Mutating a minibinder against phosphoglycolate phosphatase

The target is phosphoglycolate phosphatase: MNKIKAIIFDLDGTIANTLPLCIEAFRQSVEPLTNKPISDHEIIATFGPSEEGTIMALAPDHYEQGLASYLSHYEDLHDMCLEPFEGIIDLLTLLKNKGIRIAMVTGKGKLSTEISLRKFGIKHFFEMIETGHQYGPRKPDGIQAVIDYLKPLDKTEMIYVGDVPSDITASHSVGIPIVAAAWASTTNPDKLLELKPDFLFHTIQDFTTWLQHNI

The starting binder is: GKSPREKRKEELDREIERLRIEAVDFAIAKAREFEENGKSLEDLVEYLEAYYREFYLLVMRANEIFDATGDPEKGVRFLEKGLEELLEKFR

In silico complex, binder last:
Amino acid sequence: MNKIKAIIFDLDGTIANTLPLCIEAFRQSVEPLTNKPISDHEIIATFGPSEEGTIMALAPDHYEQGLASYLSHYEDLHDMCLEPFEGIIDLLTLLKNKGIRIAMVTGKGKLSTEISLRKFGIKHFFEMIETGHQYGPRKPDGIQAVIDYLKPLDKTEMIYVGDVPSDITASHSVGIPIVAAAWASTTNPDKLLELKPDFLFHTIQDFTTWLQHNI
Amino acid sequence: GKSPREKRKEELDREIERLRIEAVDFAIAKAREFEENGKSLEDLVEYLEAYYREFYLLVMRANEIFDATGDPEKGVRFLEKGLEELLEKFR
């Protein structure tokens, strides 16, 4: 029986749906500083980098003020995303009680990640958190950092859990098993399956049941 | 005062930011193209994630060149050429 001893979670789309919150916080931060309307497409065009990269792209002449304003709005608007997906907190609690090590690797910036984890009351579950970079995504690098931190645990005793194609390719590149989290309404399970994840679950309940037989 | 190496690193960082602005301008133009062609926001996010992943790697490599040589111009030239190739690849 192959036992899982550590789980690495993505944040956006796996634990919670924070995309609308991010877009609105960026709009409310940047538009007053530039006096220009900014469309959803223009904001999303800067996604890949962390929030530092987005503010530098959208409001370079106002970087420090823009970043501070973004984080303030992100915190104030967090009622747009009151809680993680149903079942996530129960899952994290189960894993903690079973002595399973929990880490996070996300493309989200460090400061906004800390805000969300605090607002959700779940930061204490994660012994290591790897976040995005102002120049672009670094999920493979983040996952490798967690693998190194967890040594001497073997890669076959770990899983990464994520909801987008890049989660699957990132896990493949560093050589750990990948669970495709197909429970957010935004997921495309057929596209995820084409990339051949080790497992895919349509509900957090089915994932949790599977985990209980493999921890 | 700042050391000579710190001043050279600042020169590299300024040039990286200049080239990052160019990289972002391309992404915004591509996002408008996706919208005009009726492509989903999910397709756009995936496309740009691959694009920014490659840009990130170019920047990290430019920093490695600086770390090894102490020469910001070598790092900048690498990144400039790499960005030109990246834009053509994603065009």

All complexes of binder and target described here are computer models, so every outcome is a prediction rather than a measurement.

1. What happens when the starting binder, the first parent, takes glutamate in place of Val24, glycine in place of Ala31 and isoleucine in place of Tyr56? Result: The mutant ranks far worse. In the parent, Val24 and Ala31 meet target Ala57 and Ala45 respectively, while Tyr56 lies against the target loop at His133, Tyr135, Gly136 and Arg138. The mutant cannot be placed reliably on the target, so its contacts are unknown, and this comparison cannot single out one mutation.

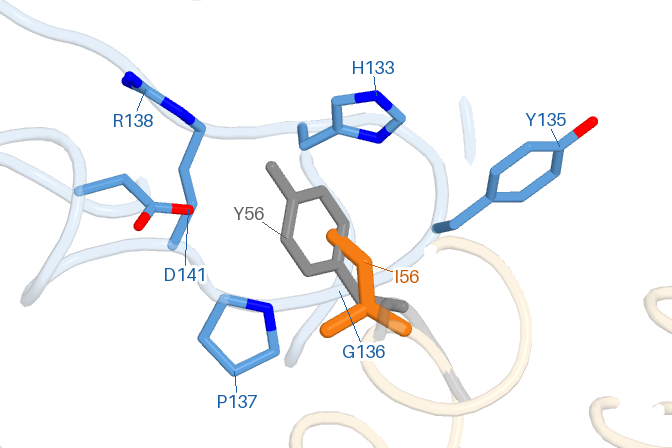
Isoleucine (orange) in place of binder Tyr56 (gray), with target residues including His133, Tyr135 and Arg138 in blue. In every panel, a dashed line is a polar contact in that particular model; some don't hold up in repeat predictions, and the text doesn't count them.

2. How does the binder fare with valine in place of Leu48? Result: Predicted affinity increases sharply, and this mutant becomes the parent. Valine keeps leucine's contact with target Ala45 and adds target Phe47. Binder Leu44 now reaches target Ile44, and target Asp141 trades a salt bridge with binder Arg53 for a hydrogen bond with binder Tyr56. The shorter hydrophobic side chain may let the whole helix settle more snugly.

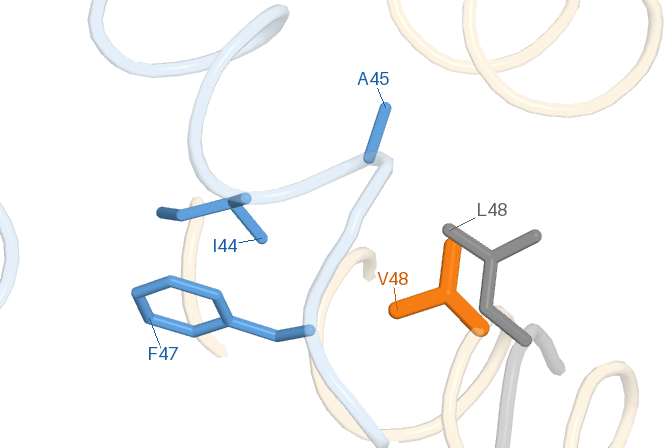
Valine in place of binder Leu48, with target Ile44, Ala45 and Phe47.

3. What does tryptophan in place of Arg53 do? Result: It is predicted to diminish binding. Both side chains rest against target Pro137 and Pro140, but only arginine hydrogen-bonds to the backbone of that Pro137. Covering the prolines with a rigid ring probably cannot make up for losing a flexible hydrogen-bond donor, and the parent keeps Arg53.

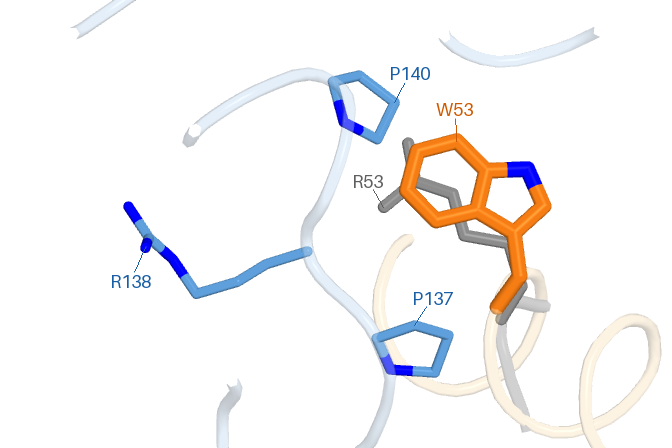
Tryptophan in place of binder Arg53, with target Pro137, Arg138 and Pro140.

4. What follows from alanine in place of Tyr56? Result: A large predicted loss follows, so tyrosine stays. Alanine makes no lasting contact with the target, giving up both the ring's fit against the loop from His133 to Arg138 and the hydrogen bond to target Asp141. A methyl group seems far too short to reach this surface.

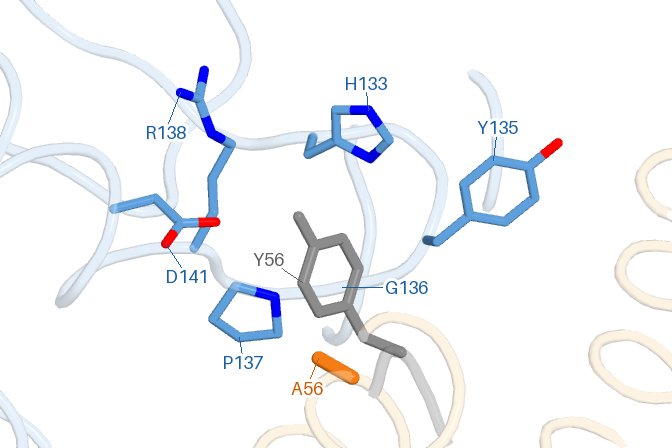
Alanine in place of binder Tyr56, with target His133, Tyr135, Arg138 and Asp141.

5. How does tyrosine in place of Arg20 compare with the parent? Result: It ranks better and is carried forward alongside Val48. Arginine touches target Met56 and Tyr135 and hydrogen-bonds to the methionine's backbone. Tyrosine keeps both neighbors, adds target Pro49, Gly53 and Ala57, and bonds to the glycine's backbone instead. Its flat ring probably suits this largely nonpolar patch, where an exposed backbone still offers a polar partner.

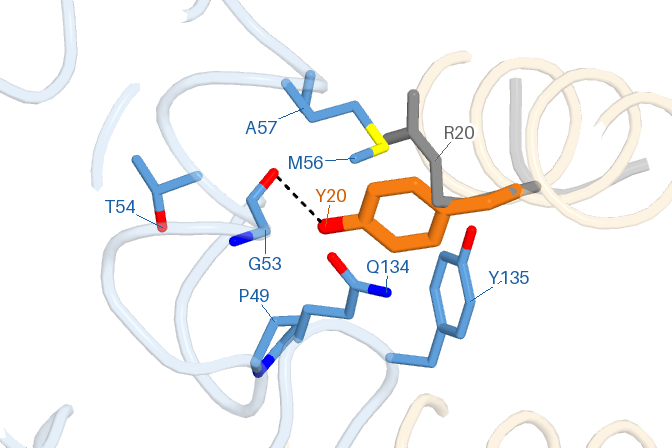
Tyrosine in place of binder Arg20, with target Pro49, Gly53, Met56, Ala57 and Tyr135.

6. What about alanine in place of Val45? Result: Predicted affinity is essentially unchanged, and the parent stands. Valine only grazes target Ile44, as does alanine, so trimming the side chain appears to remove little from the interface.

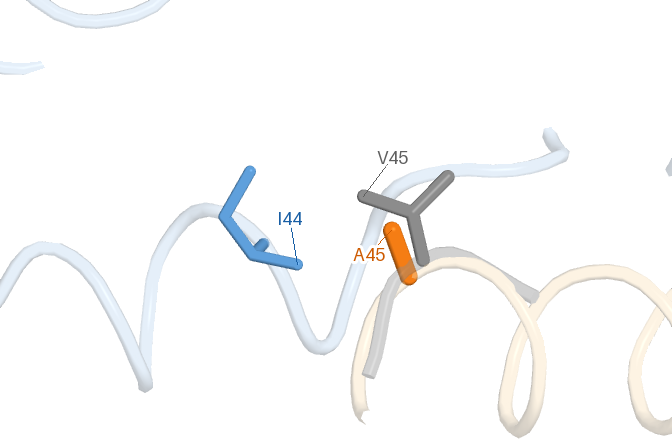
Alanine in place of binder Val45, with target Ile44.

7. What comes of combining methionine in place of Ala31, lysine in place of Asp43 and asparagine in place of Leu44? Result: The combination is predicted to destabilize the complex and is dropped. Methionine retains target Ala45 but loses target His41. Lysine gives up the salt bridge to target Lys191, whose charge it now shares. Polar asparagine merely brushes target His41, whereas leucine lies against both it and target Ile44. Any of these changes could contribute to the loss.

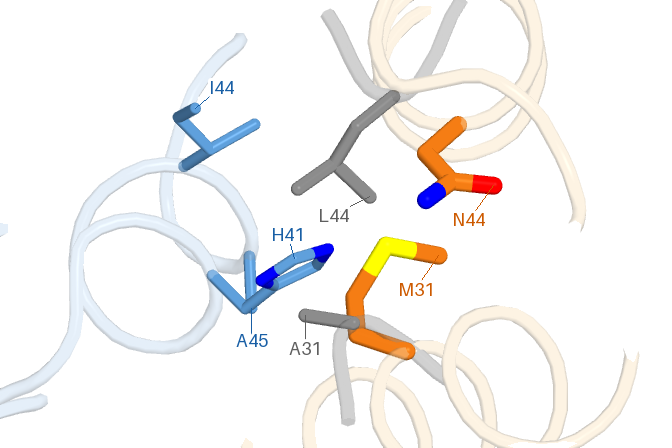
Methionine in place of binder Ala31 and asparagine in place of binder Leu44, with target His41, Ile44 and Ala45.

8. What is the effect of tryptophan in place of Tyr20? Result: Predicted affinity decreases, and Tyr20 remains. Tryptophan meets the same target residues and keeps the hydrogen bond to the backbone of target Gly53, so its own contacts do not explain the loss. Farther along the helix, binder Ala27 and Ala31 lose touch with target Ala45, which may mean that the bulkier ring alters how the helix sits.

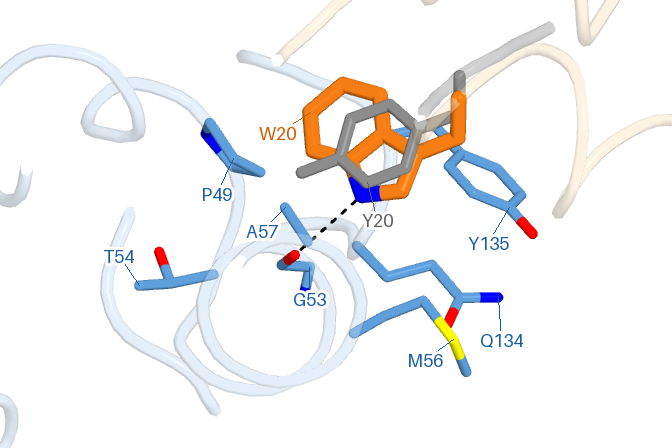
Tryptophan in place of binder Tyr20, with target Pro49, Gly53, Met56 and Tyr135.

9. How does methionine in place of Glu46 rank? Result: It is about level with the parent and is not adopted. Either side chain leans on target Pro165, suggesting that this contact does not depend on a negative charge.

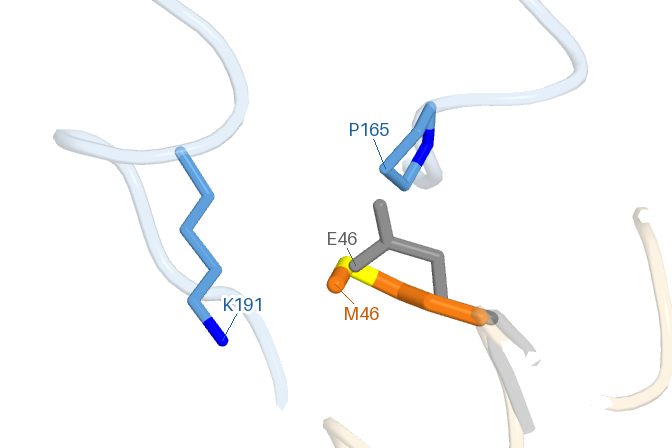
Methionine in place of binder Glu46, with target Pro165 and Lys191.

10. What does glycine in place of Ala31 do on its own? Result: There is no clear predicted change, so the parent is retained. Without the methyl group, contact with target His41 and Ala45 becomes faint. Meanwhile, binder Ile28 reaches target Thr46 and binder Glu35 hydrogen-bonds to target Ser39, which may compensate.

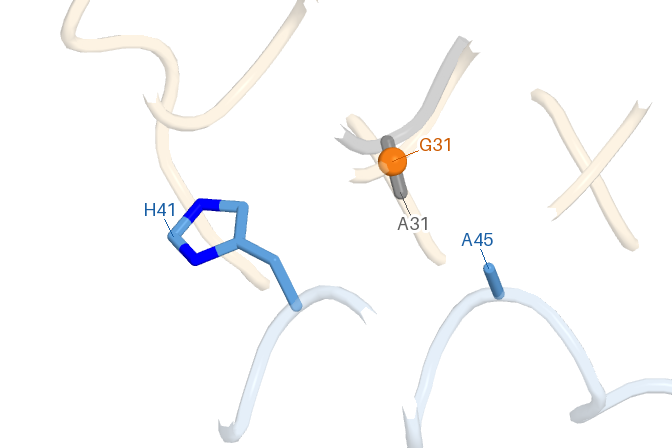
Glycine in place of binder Ala31, with target His41 and Ala45.

11. What happens with glutamate in place of Tyr56? Result: Predicted affinity decreases steeply, and the mutation is discarded. Glutamate touches only target Pro137, losing tyrosine's loop contacts and its hydrogen bond to target Asp141. The binder also shifts, and its Tyr20 no longer bonds to target Gly53. A carboxylate lacks the ring's broad face and may be repelled by the nearby aspartate.

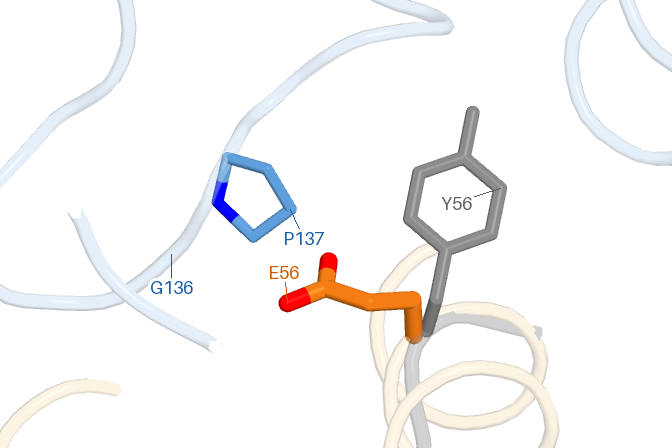
Glutamate in place of binder Tyr56, with the parent overlaid on the new pose beside target Gly136 and Pro137.

12. Where does tyrosine in place of Glu49 leave the binder? Result: It ranks about the same, and Glu49 stays. The hydrogen bond to target Ser166 gives way to packing against that serine and target Pro137. The polar bond and the added surface may be of similar worth, although contacts elsewhere change too.

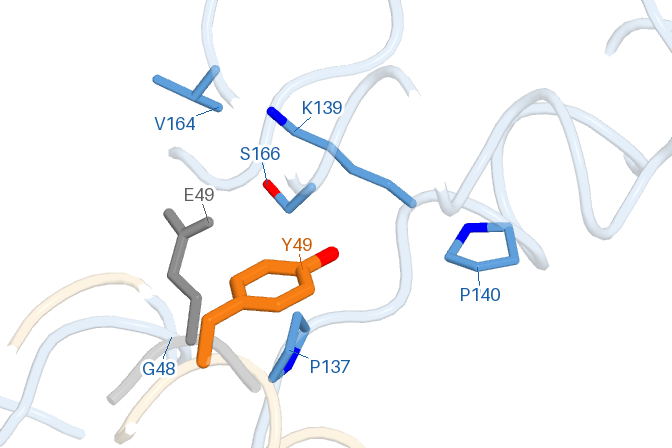
Tyrosine in place of binder Glu49, with target Pro137, Val164 and Ser166.

13. What does leucine in place of Tyr52 bring? Result: It brings a predicted loss and is set aside. Tyrosine spans target Ala45, Thr46, Phe47 and Pro49 and hydrogen-bonds to the alanine's backbone, while leucine reaches only the proline. Binder Tyr56 also loses its bond to target Asp141. Hydrophobic character alone seems insufficient here without tyrosine's reach.

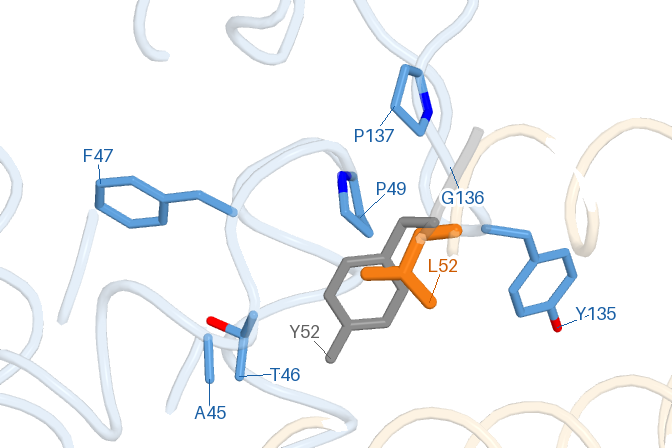
Leucine in place of binder Tyr52, with target Ala45, Thr46, Phe47 and Pro49.

14. How does the complex respond to arginine in place of Glu17? Result: Predicted binding holds steady, and the parent is kept. Both residues lie against target Met56, presumably through the carbon portion of their side chains, which would explain why reversing the charge matters little.

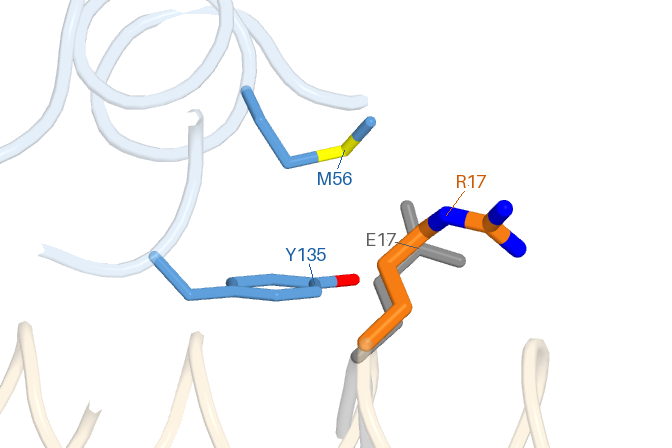
Arginine in place of binder Glu17, with target Met56 and Tyr135.

15. What about histidine in place of Leu41? Result: The mutant ranks roughly even with the parent and does not replace it. Histidine preserves leucine's contacts with target His41 and Ile44 and adds target Asp40, while the backbone of binder Lys39 gains a hydrogen bond to target His41. Extra contacts need not raise predicted affinity.

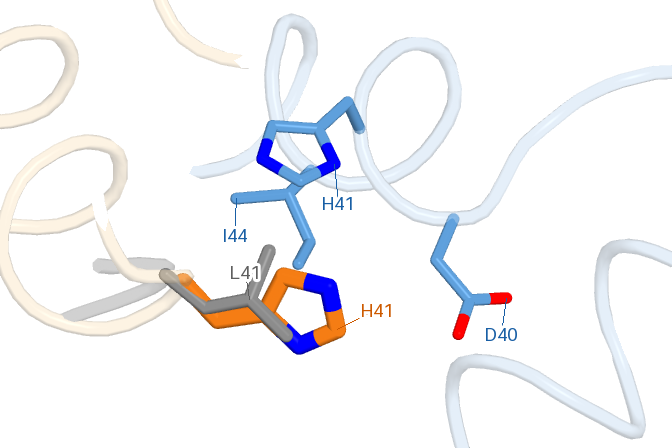
Histidine in place of binder Leu41, with target Asp40, His41 and Ile44.

16. What comes of glycine in place of Val24, glycine in place of Ala31 and leucine in place of Val45? Result: Together they are predicted to boost binding, and all are kept. Leucine lies against target Ile44 and Phe47, where valine only skims the isoleucine. Binder Gly24 retains just faint contact with target Ala57, as does binder Gly31 with target His41 and Ala45. Binder Ile21 now meets target Pro60, and binder Ile28 meets target Glu42 and Thr46. The longer leucine may fill a hydrophobic gap while the glycines let their helix resettle. Gly31 alone is neutral in mutant 10, but the gain cannot be assigned to any one mutation.

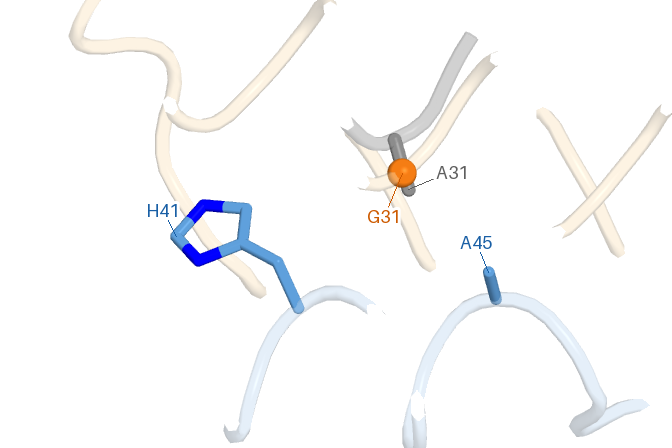
Glycine in place of binder Ala31 in the combined mutant, with target His41 and Ala45.

Mutant 16 is the best overall and ranks far better than the start. It carries Tyr20, Gly24, Gly31, Leu45 and Val48, and its interface is modeled with confidence.

Its sequence is: GKSPREKRKEELDREIERLYIEAGDFAIAKGREFEENGKSLEDLLEYVEAYYREFYLLVMRANEIFDATGDPEKGVRFLEKGLEELLEKFR

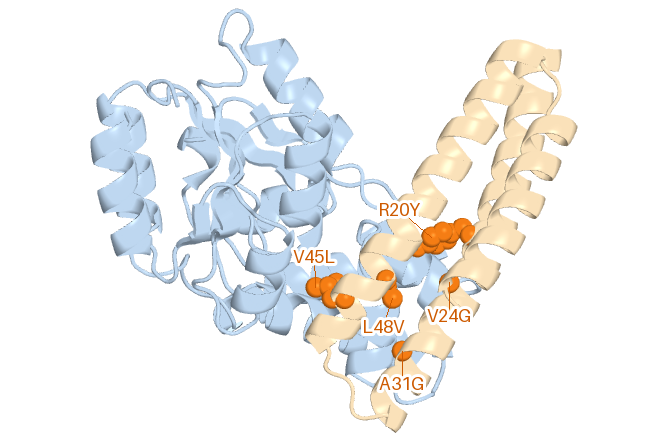
The final complex, with the target pale blue, the binder pale orange and the side chains that differ from the start as orange spheres.

What does this target want from a binder? The predictions favor an interface built on tyrosines at binder positions 20, 52 and 56. Tyr56 covers the target loop around Tyr135 and hydrogen-bonds to target Asp141, and alanine or glutamate here brings a large predicted loss. Tyr52, against target Thr46 and Pro49, outranks leucine. Tyr20, against target Gly53 and Met56, outranks both arginine and tryptophan.

Around these, the predictions favor arginine at binder position 53 to bond with the backbone of target Pro137, and compact valine at 48 beside target Ala45. Leucine at binder position 45, facing target Ile44 and Phe47, is favored in company with glycines at 24 and 31. Binder positions 17, 41, 46 and 49 each tolerate the one alternative tried. The changes to avoid are removing the rings at 52 and 56, putting tryptophan at 20 or 53, and combining methionine at 31 with a positive charge at 43 and a polar side chain at 44.